The target is the GrpE protein homolog from Dothideomycetes.

Target sequence: MTDKILMATLKKHGLERFDPSPELERFDPNVHEAVFQTPMPDKEDGVCFFTQQKGFLLNGRVLRAAKVGVVKNS

Starting nanobody, numbered sequentially like the target: QVQLQESGGGLVQPGGSLRLSCAASGSIFIPEVMGWYRQVPGKERELVATINIEGGTYFADSARGRFTISRGNAKNTVYLQMNNLKPEDTAVYYCWSVDDSPYNEQTWGQGTQVTVSS

Modelled complex:
Amino acid sequence: MTDKILMATLKKHGLERFDPSPELERFDPNVHEAVFQTPMPDKEDGVCFFTQQKGFLLNGRVLRAAKVGVVKNS
Amino acid sequence: QVQLQESGGGLVQPGGSLRLSCAASGSIFIPEVMGWYRQVPGKERELVATINIEGGTYFADSARGRFTISRGNAKNTVYLQMNNLKPEDTAVYYCWSVDDSPYNEQTWGQGTQVTVSS
Repeated sequence: MTDKILMATLKKHGLERFDPSPELERFDPNVHEAVFQTPMPDKEDGVCFFTQQKGFLLNGRVLRAAKVGVVKNS
Repeated sequence: QVQLQESGGGLVQPGGSLRLSCAASGSIFIPEVMGWYRQVPGKERELVATINIEGGTYFADSARGRFTISRGNAKNTVYLQMNNLKPEDTAVYYCWSVDDSPYNEQTWGQGTQVTVSS
């Protein structure tokens, strides 16, 4: 409850939370931090398959990188 | 330093179920990610399931639909419920965690044997 109110207020001031793993975004060191890597032959190498911590944008700029697990197939 | 203690492995018939447990201790902080890997002799460890502190989960394709993962109320324990077990699930299962340190240090349990056989 309190988190929803805080996030709505911060969004009015340009803060947005993002999560790269539902769309299997390609790892990008400008917006993501890889906290672990693991082989997954059934997925494309270098995609974010799991999110430890969501990231934040402030007015379109990365305020905090998302902390992610990344596929590493070789 | 986080330490992981596994339990719940054993011998089960195909179609059966097992519940693995893993308790984290030895740290004032709860691990951010906990999960399970498994390893068949002669092969690399493979990820089975992960769960973050907020309850978000991931399952390998081999586990999806048959296994569930959860954390206990205090969030220092992780459980893997394995249903409809198949001979291909036979492996040593390792509890695993990643902390929120600058080096993202990984910790591994000792492993628990799961054997699915007639």

All structures and binding effects described here were computed, and none was measured.

Modeling suggested that, upon I51->R + G56->K + N104->A, the binder lost affinity for the target. Its I51 and G56 in CDR2 had only grazed target F50, whereas N104 in CDR3 had hydrogen-bonded to target E33 and rested against V35. Alanine cannot make that bond, but the mutant could not be placed reliably, and the edits could not be separated.

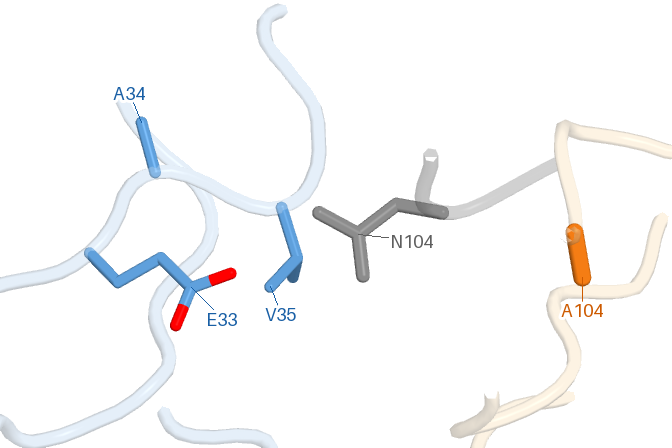
N104->A laid onto the template's pose near target E33, A34 and V35, with the old side chain gray, the new one orange and target residues blue. In every panel, a dashed line is a polar contact in that particular model; the description keeps to bonds found in a majority of the models.

Edited by G56->N + T57->N + Y58->R, all in CDR2, the binder was predicted to hold the target about as strongly. Binder Y58 had lain against target M40, K43, F49 and F50. Arginine kept the phenylalanines, gave up M40 and K43, and hydrogen-bonded to target S21 and the F49 backbone, perhaps in compensation. Both asparagines stayed peripheral, and the template was unchanged.

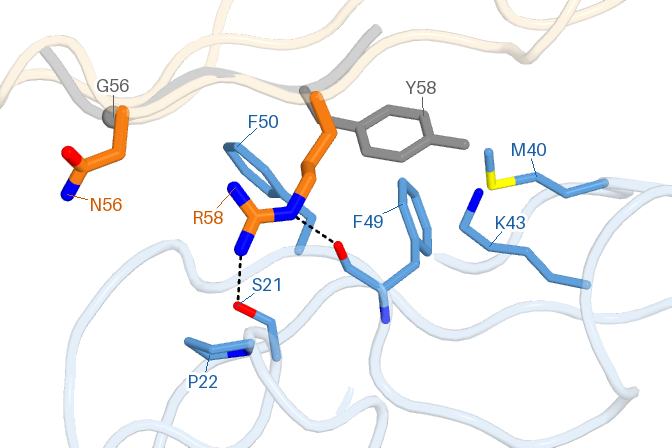
Y58->R and G56->N with target S21, M40, K43, F49 and F50.

My read on Y58->R alone was a probable loss in affinity. This mutant had no dependable pose, so the arginine's hydrogen bonds could not be counted on. A flexible, charged chain seemed a poor substitute for a ring on this largely nonpolar patch, though the contacts did not explain why it had fared better alongside the asparagines.

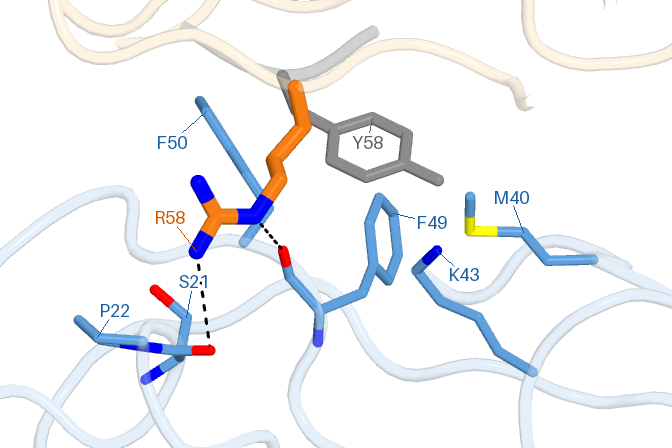
Y58->R with target S21, M40, K43, F49 and F50.

Upon Y58->I, the modeled binder lost a great deal of affinity, and its placement became uncertain. Isoleucine is hydrophobic, but it is short and branches near the backbone, so it probably could not cover the surface the tyrosine had spanned.

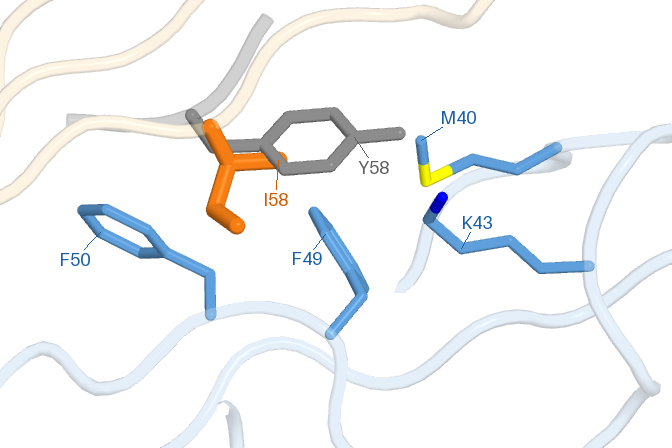
Y58->I with target M40, K43, F49 and F50.

With N52->D in CDR2, the binder was expected to bind far less strongly. The asparagine had touched target F50 and hydrogen-bonded to the backbone of T51. Aspartate has nearly the same shape, but it lacks the amide donor and puts a charge beside an aromatic ring. Either could have mattered, and no clear pose emerged to distinguish them.

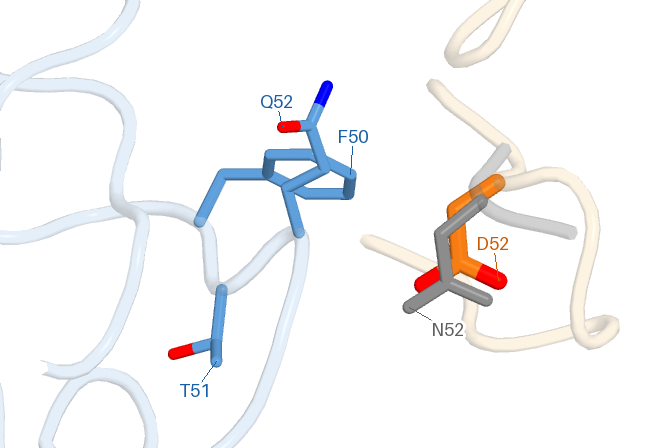
N52->D with target F50, T51 and Q52.

I read Y58->S + V98->T as a likely large loss in affinity. Serine removed the binder's ring at 58, while threonine put a hydroxyl where V98, in CDR3, had met target F36. Both edits made nonpolar contact points more polar, and the mutant found no convincing placement.

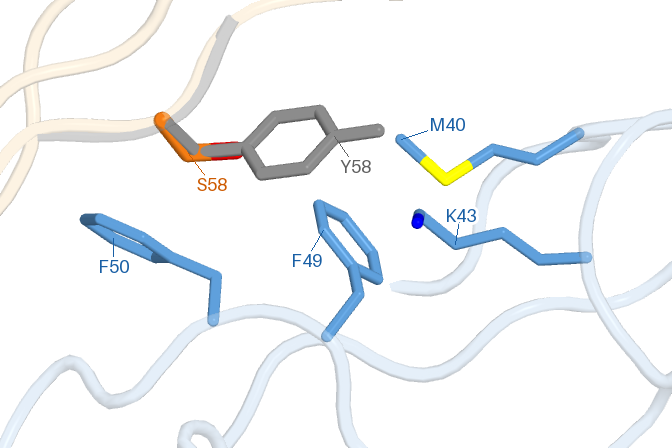
Y58->S laid onto the template's pose beside target M40, K43, F49 and F50.

Modeling indicated that Y58->L lowered affinity. Leucine cost less than isoleucine had, but it too left the pose unresolved. Hydrophobicity alone was apparently not enough, and I suspected that the target's phenylalanines favored a broad, flat partner.

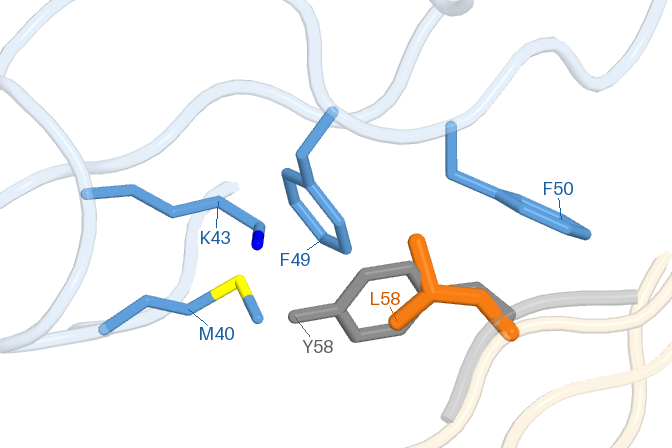
Y58->L with target M40, K43, F49 and F50.

Given T50->Y + D100->L, the binder was predicted to bind much more weakly. Its T50 in CDR2 had sat against target F50, where tyrosine may have been too bulky, and leucine removed the salt bridge from D100 in CDR3 to target K67. Without a trustworthy pose, I could not apportion the loss.

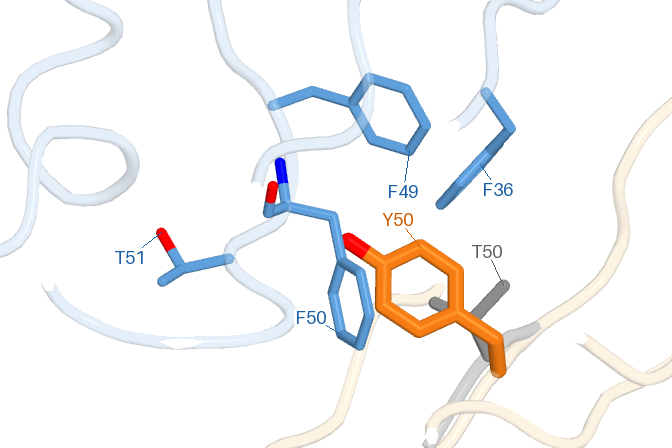
T50->Y laid onto the template's pose near target F36, F49, F50 and T51.

My read on E32->T, in CDR1, was a probable gain in affinity. The glutamate had simply leaned on target Q52, whereas threonine kept that contact and added a hydrogen bond. A short, neutral, polar side chain seemed to suit the glutamine better than a long acid. This mutant became the template.

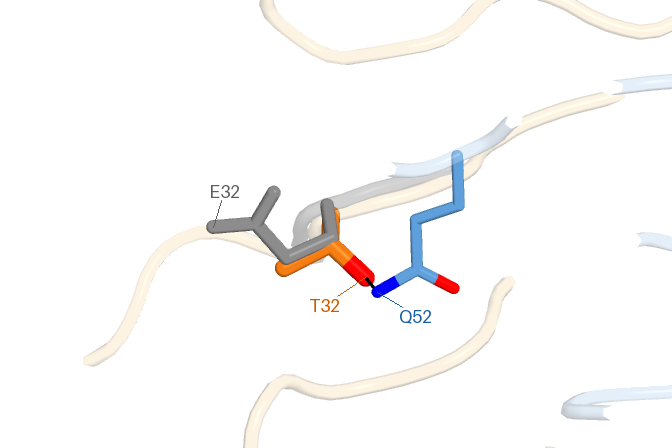
E32->T with target Q52.

In the models, V33->I + W96->L brought a steep drop in affinity. Isoleucine in CDR1 kept the valine's contacts with target F50 and Q52 and also reached F36. In CDR3, however, leucine lost the tryptophan's hold on F36 and made no consistent contact at all. Removing that large ring was the likelier cause, although neither edit was tried alone.

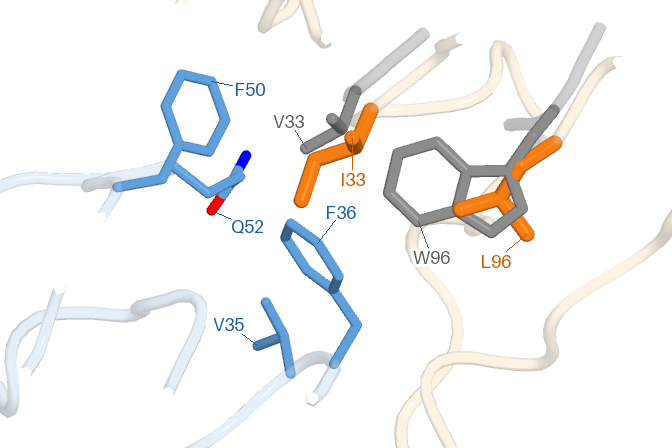
V33->I and W96->L with target V35, F36, F50 and Q52.

Edited by T32->S + Y58->F, the binder was expected to bind more strongly. Serine still touched target Q52, though without the hydrogen bond, and phenylalanine kept the tyrosine's contacts with target M40, K43, F49 and F50. The hydroxyl at binder position 58 thus looked dispensable, but the contacts did not account for the gain. Both edits went into the template.

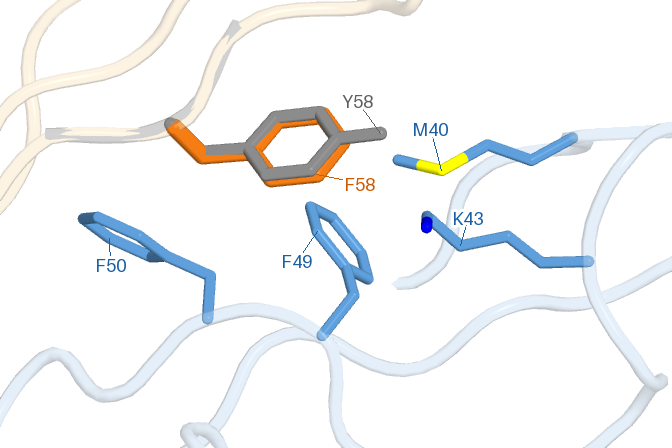
Y58->F with target M40, K43, F49 and F50.

For F58->L + V98->L + D100->S, my reading was a probable large loss in affinity. The mutant had no well-defined pose. Binder D100 had no lasting contact in this template, and V98->L enlarged a side chain facing target F36. I suspected the missing ring most, since leucine at 58 had already been unfavorable by itself.

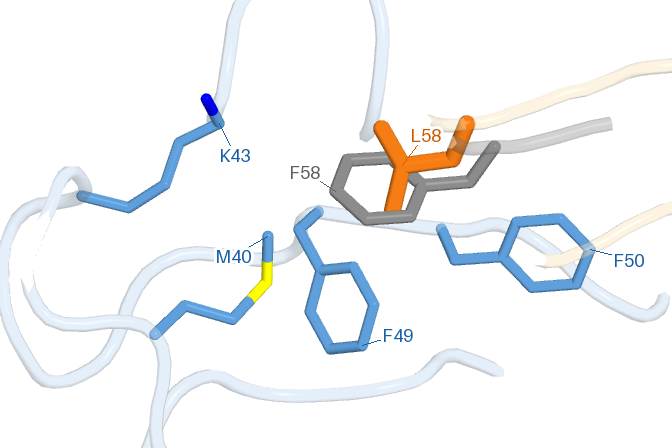
F58->L with target M40, K43, F49 and F50.

Modeling suggested that, upon T57->I, the binder retained its affinity. Threonine and isoleucine alike only brushed target F50, so the added hydrophobicity presumably had little to work against. The template kept its threonine.

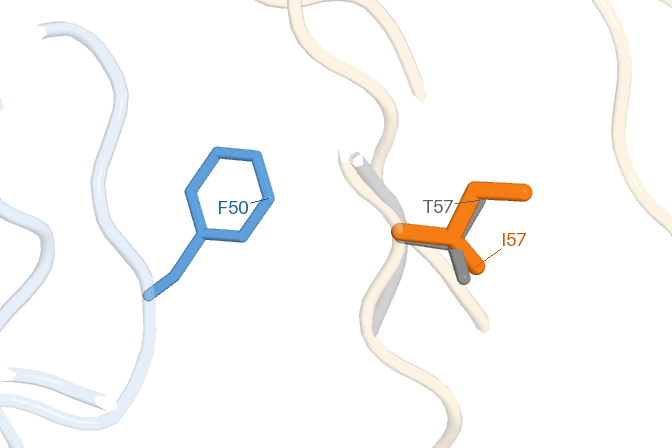
T57->I with target F50.

With V98->M, the binder was predicted to bind less strongly. Methionine kept target F36 and extended to V35. Elsewhere, binder D100 regained its salt bridge with target K67, while binder N104 lost its hydrogen bond to target E33. The contacts gave no clear verdict, though immobilizing such a flexible side chain may have cost more than its reach repaid.

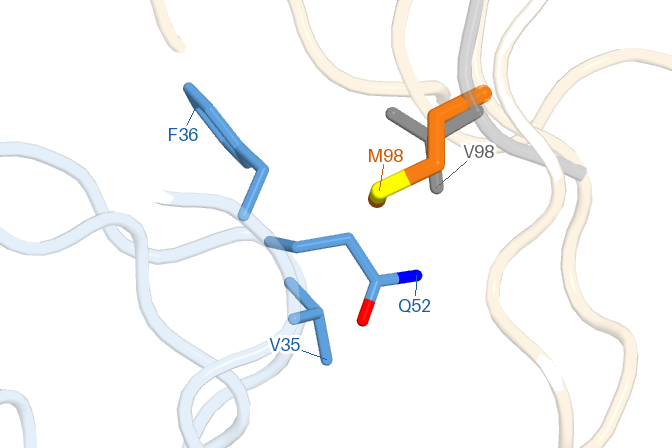
V98->M with target V35, F36 and Q52.

My read on G56->N was probably no real difference in affinity. Like the glycine, asparagine stayed at the fringe of target F50. This CDR2 position apparently had room for a side chain but little to offer it, and the edit was not kept.

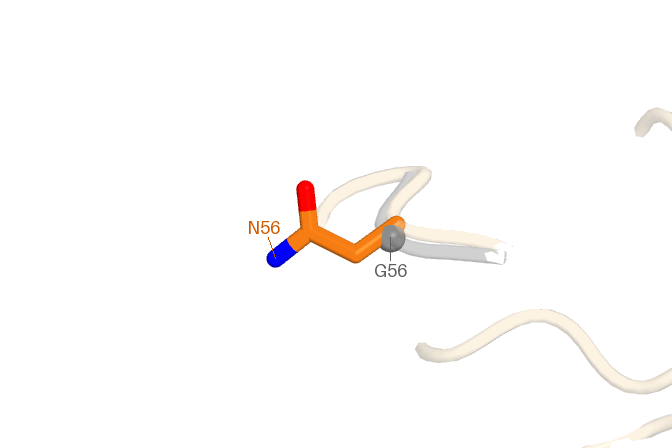
G56->N, with no target residue close enough to be drawn.

Upon S32->L + N52->P + W96->F, computed affinity fell sharply and the pose became unreliable. Leucine put a nonpolar group beside target Q52, proline removed the amide that had bonded to the target's T51 backbone, and phenylalanine offered target F36 a smaller ring. Any of these might have contributed.

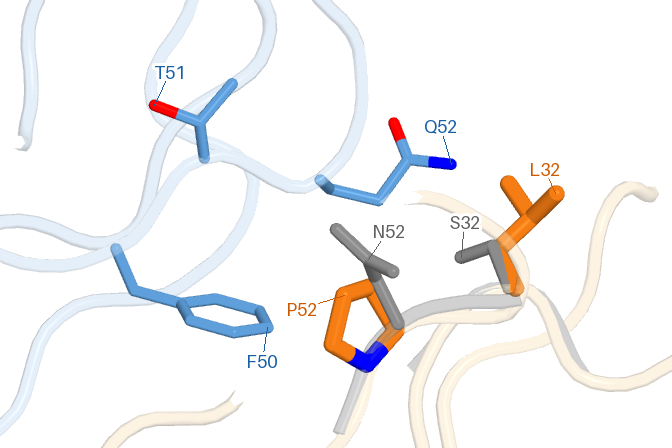
N52->P and S32->L laid onto the template's pose near target F50, T51 and Q52.

Carrying T50->I + E54->N + V98->L, the binder was expected to bind more strongly. Its I50 touched target F36 as well as F50, and L98 reached target V35 as well as F36. Position 54 in CDR2 made no persistent contact before or after. Binder N52 gained a hydrogen bond to the target's Q52 backbone, while N104 lost its bond to E33.

Fuller nonpolar coverage of target F36 was a plausible reason for the gain. Yet methionine at 98 had made the same contacts as leucine and fared worse, so reaching V35 was not sufficient, and no single edit could take the credit. This mutant became the template.

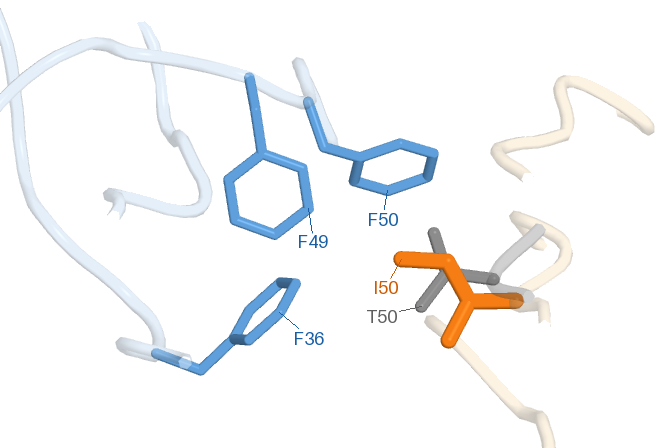
T50->I with target F36, F49 and F50.

I read I28->T + S32->T, both in CDR1, as probably making no real difference to affinity. Binder position 28 stayed clear of the target, and threonine at 32 only skimmed target Q52, without its earlier hydrogen bond. Serine and threonine looked roughly interchangeable, hinting that Y58->F had driven the gain it shared with T32->S. The template stood.

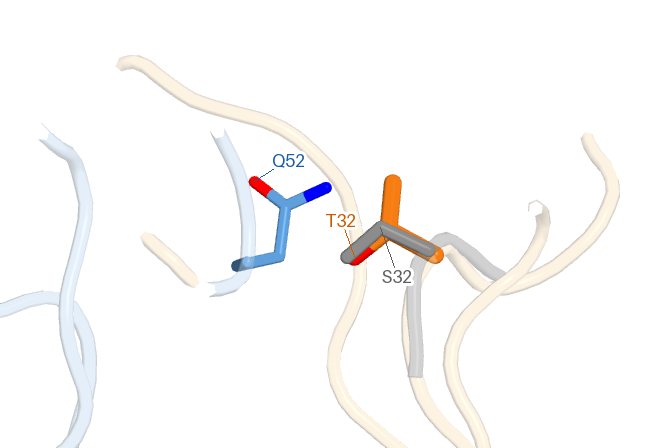
S32->T with target Q52.

The best design overall carried E32->S + T50->I + E54->N + Y58->F + V98->L. It had a confidently modeled interface and was predicted to bind far better than the starting nanobody.

Final sequence: QVQLQESGGGLVQPGGSLRLSCAASGSIFIPSVMGWYRQVPGKERELVAIININGGTFFADSARGRFTISRGNAKNTVYLQMNNLKPEDTAVYYCWSLDDSPYNEQTWGQGTQVTVSS

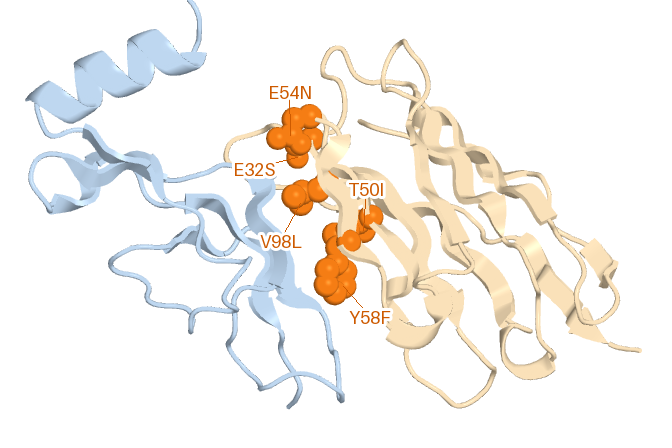
The whole final complex, with the target pale blue, the binder pale orange and the side chains that differ from the start as orange spheres.

For this target, the predictions favored close nonpolar coverage of its F36, F49 and F50. Binder position 58 did best with an aromatic ring, phenylalanine or tyrosine, spanning target M40, K43, F49 and F50. Target F36 was best served by tryptophan at binder 96, flanked by medium aliphatic side chains, I50 and L98, although those two arrived together. Binder V33 and the framework residues Y37 and L47 completed the surface, with Y37 hydrogen-bonding to target T38; neither framework position was varied.

At the polar edge, the models favored a small hydroxyl-bearing residue at binder 32 beside target Q52, and asparagine at 52 to bond with the target's backbone. Binder positions 28, 56 and 57 tolerated neutral substitutions without predicted benefit, and the best design did without the links to target E33 and K67. The clearest things to avoid were an aliphatic residue or lone arginine edit at 58, aspartate at 52 and methionine at 98. Shrinking W96 or putting tyrosine at 50 also looked unfavorable, though only tested alongside other edits.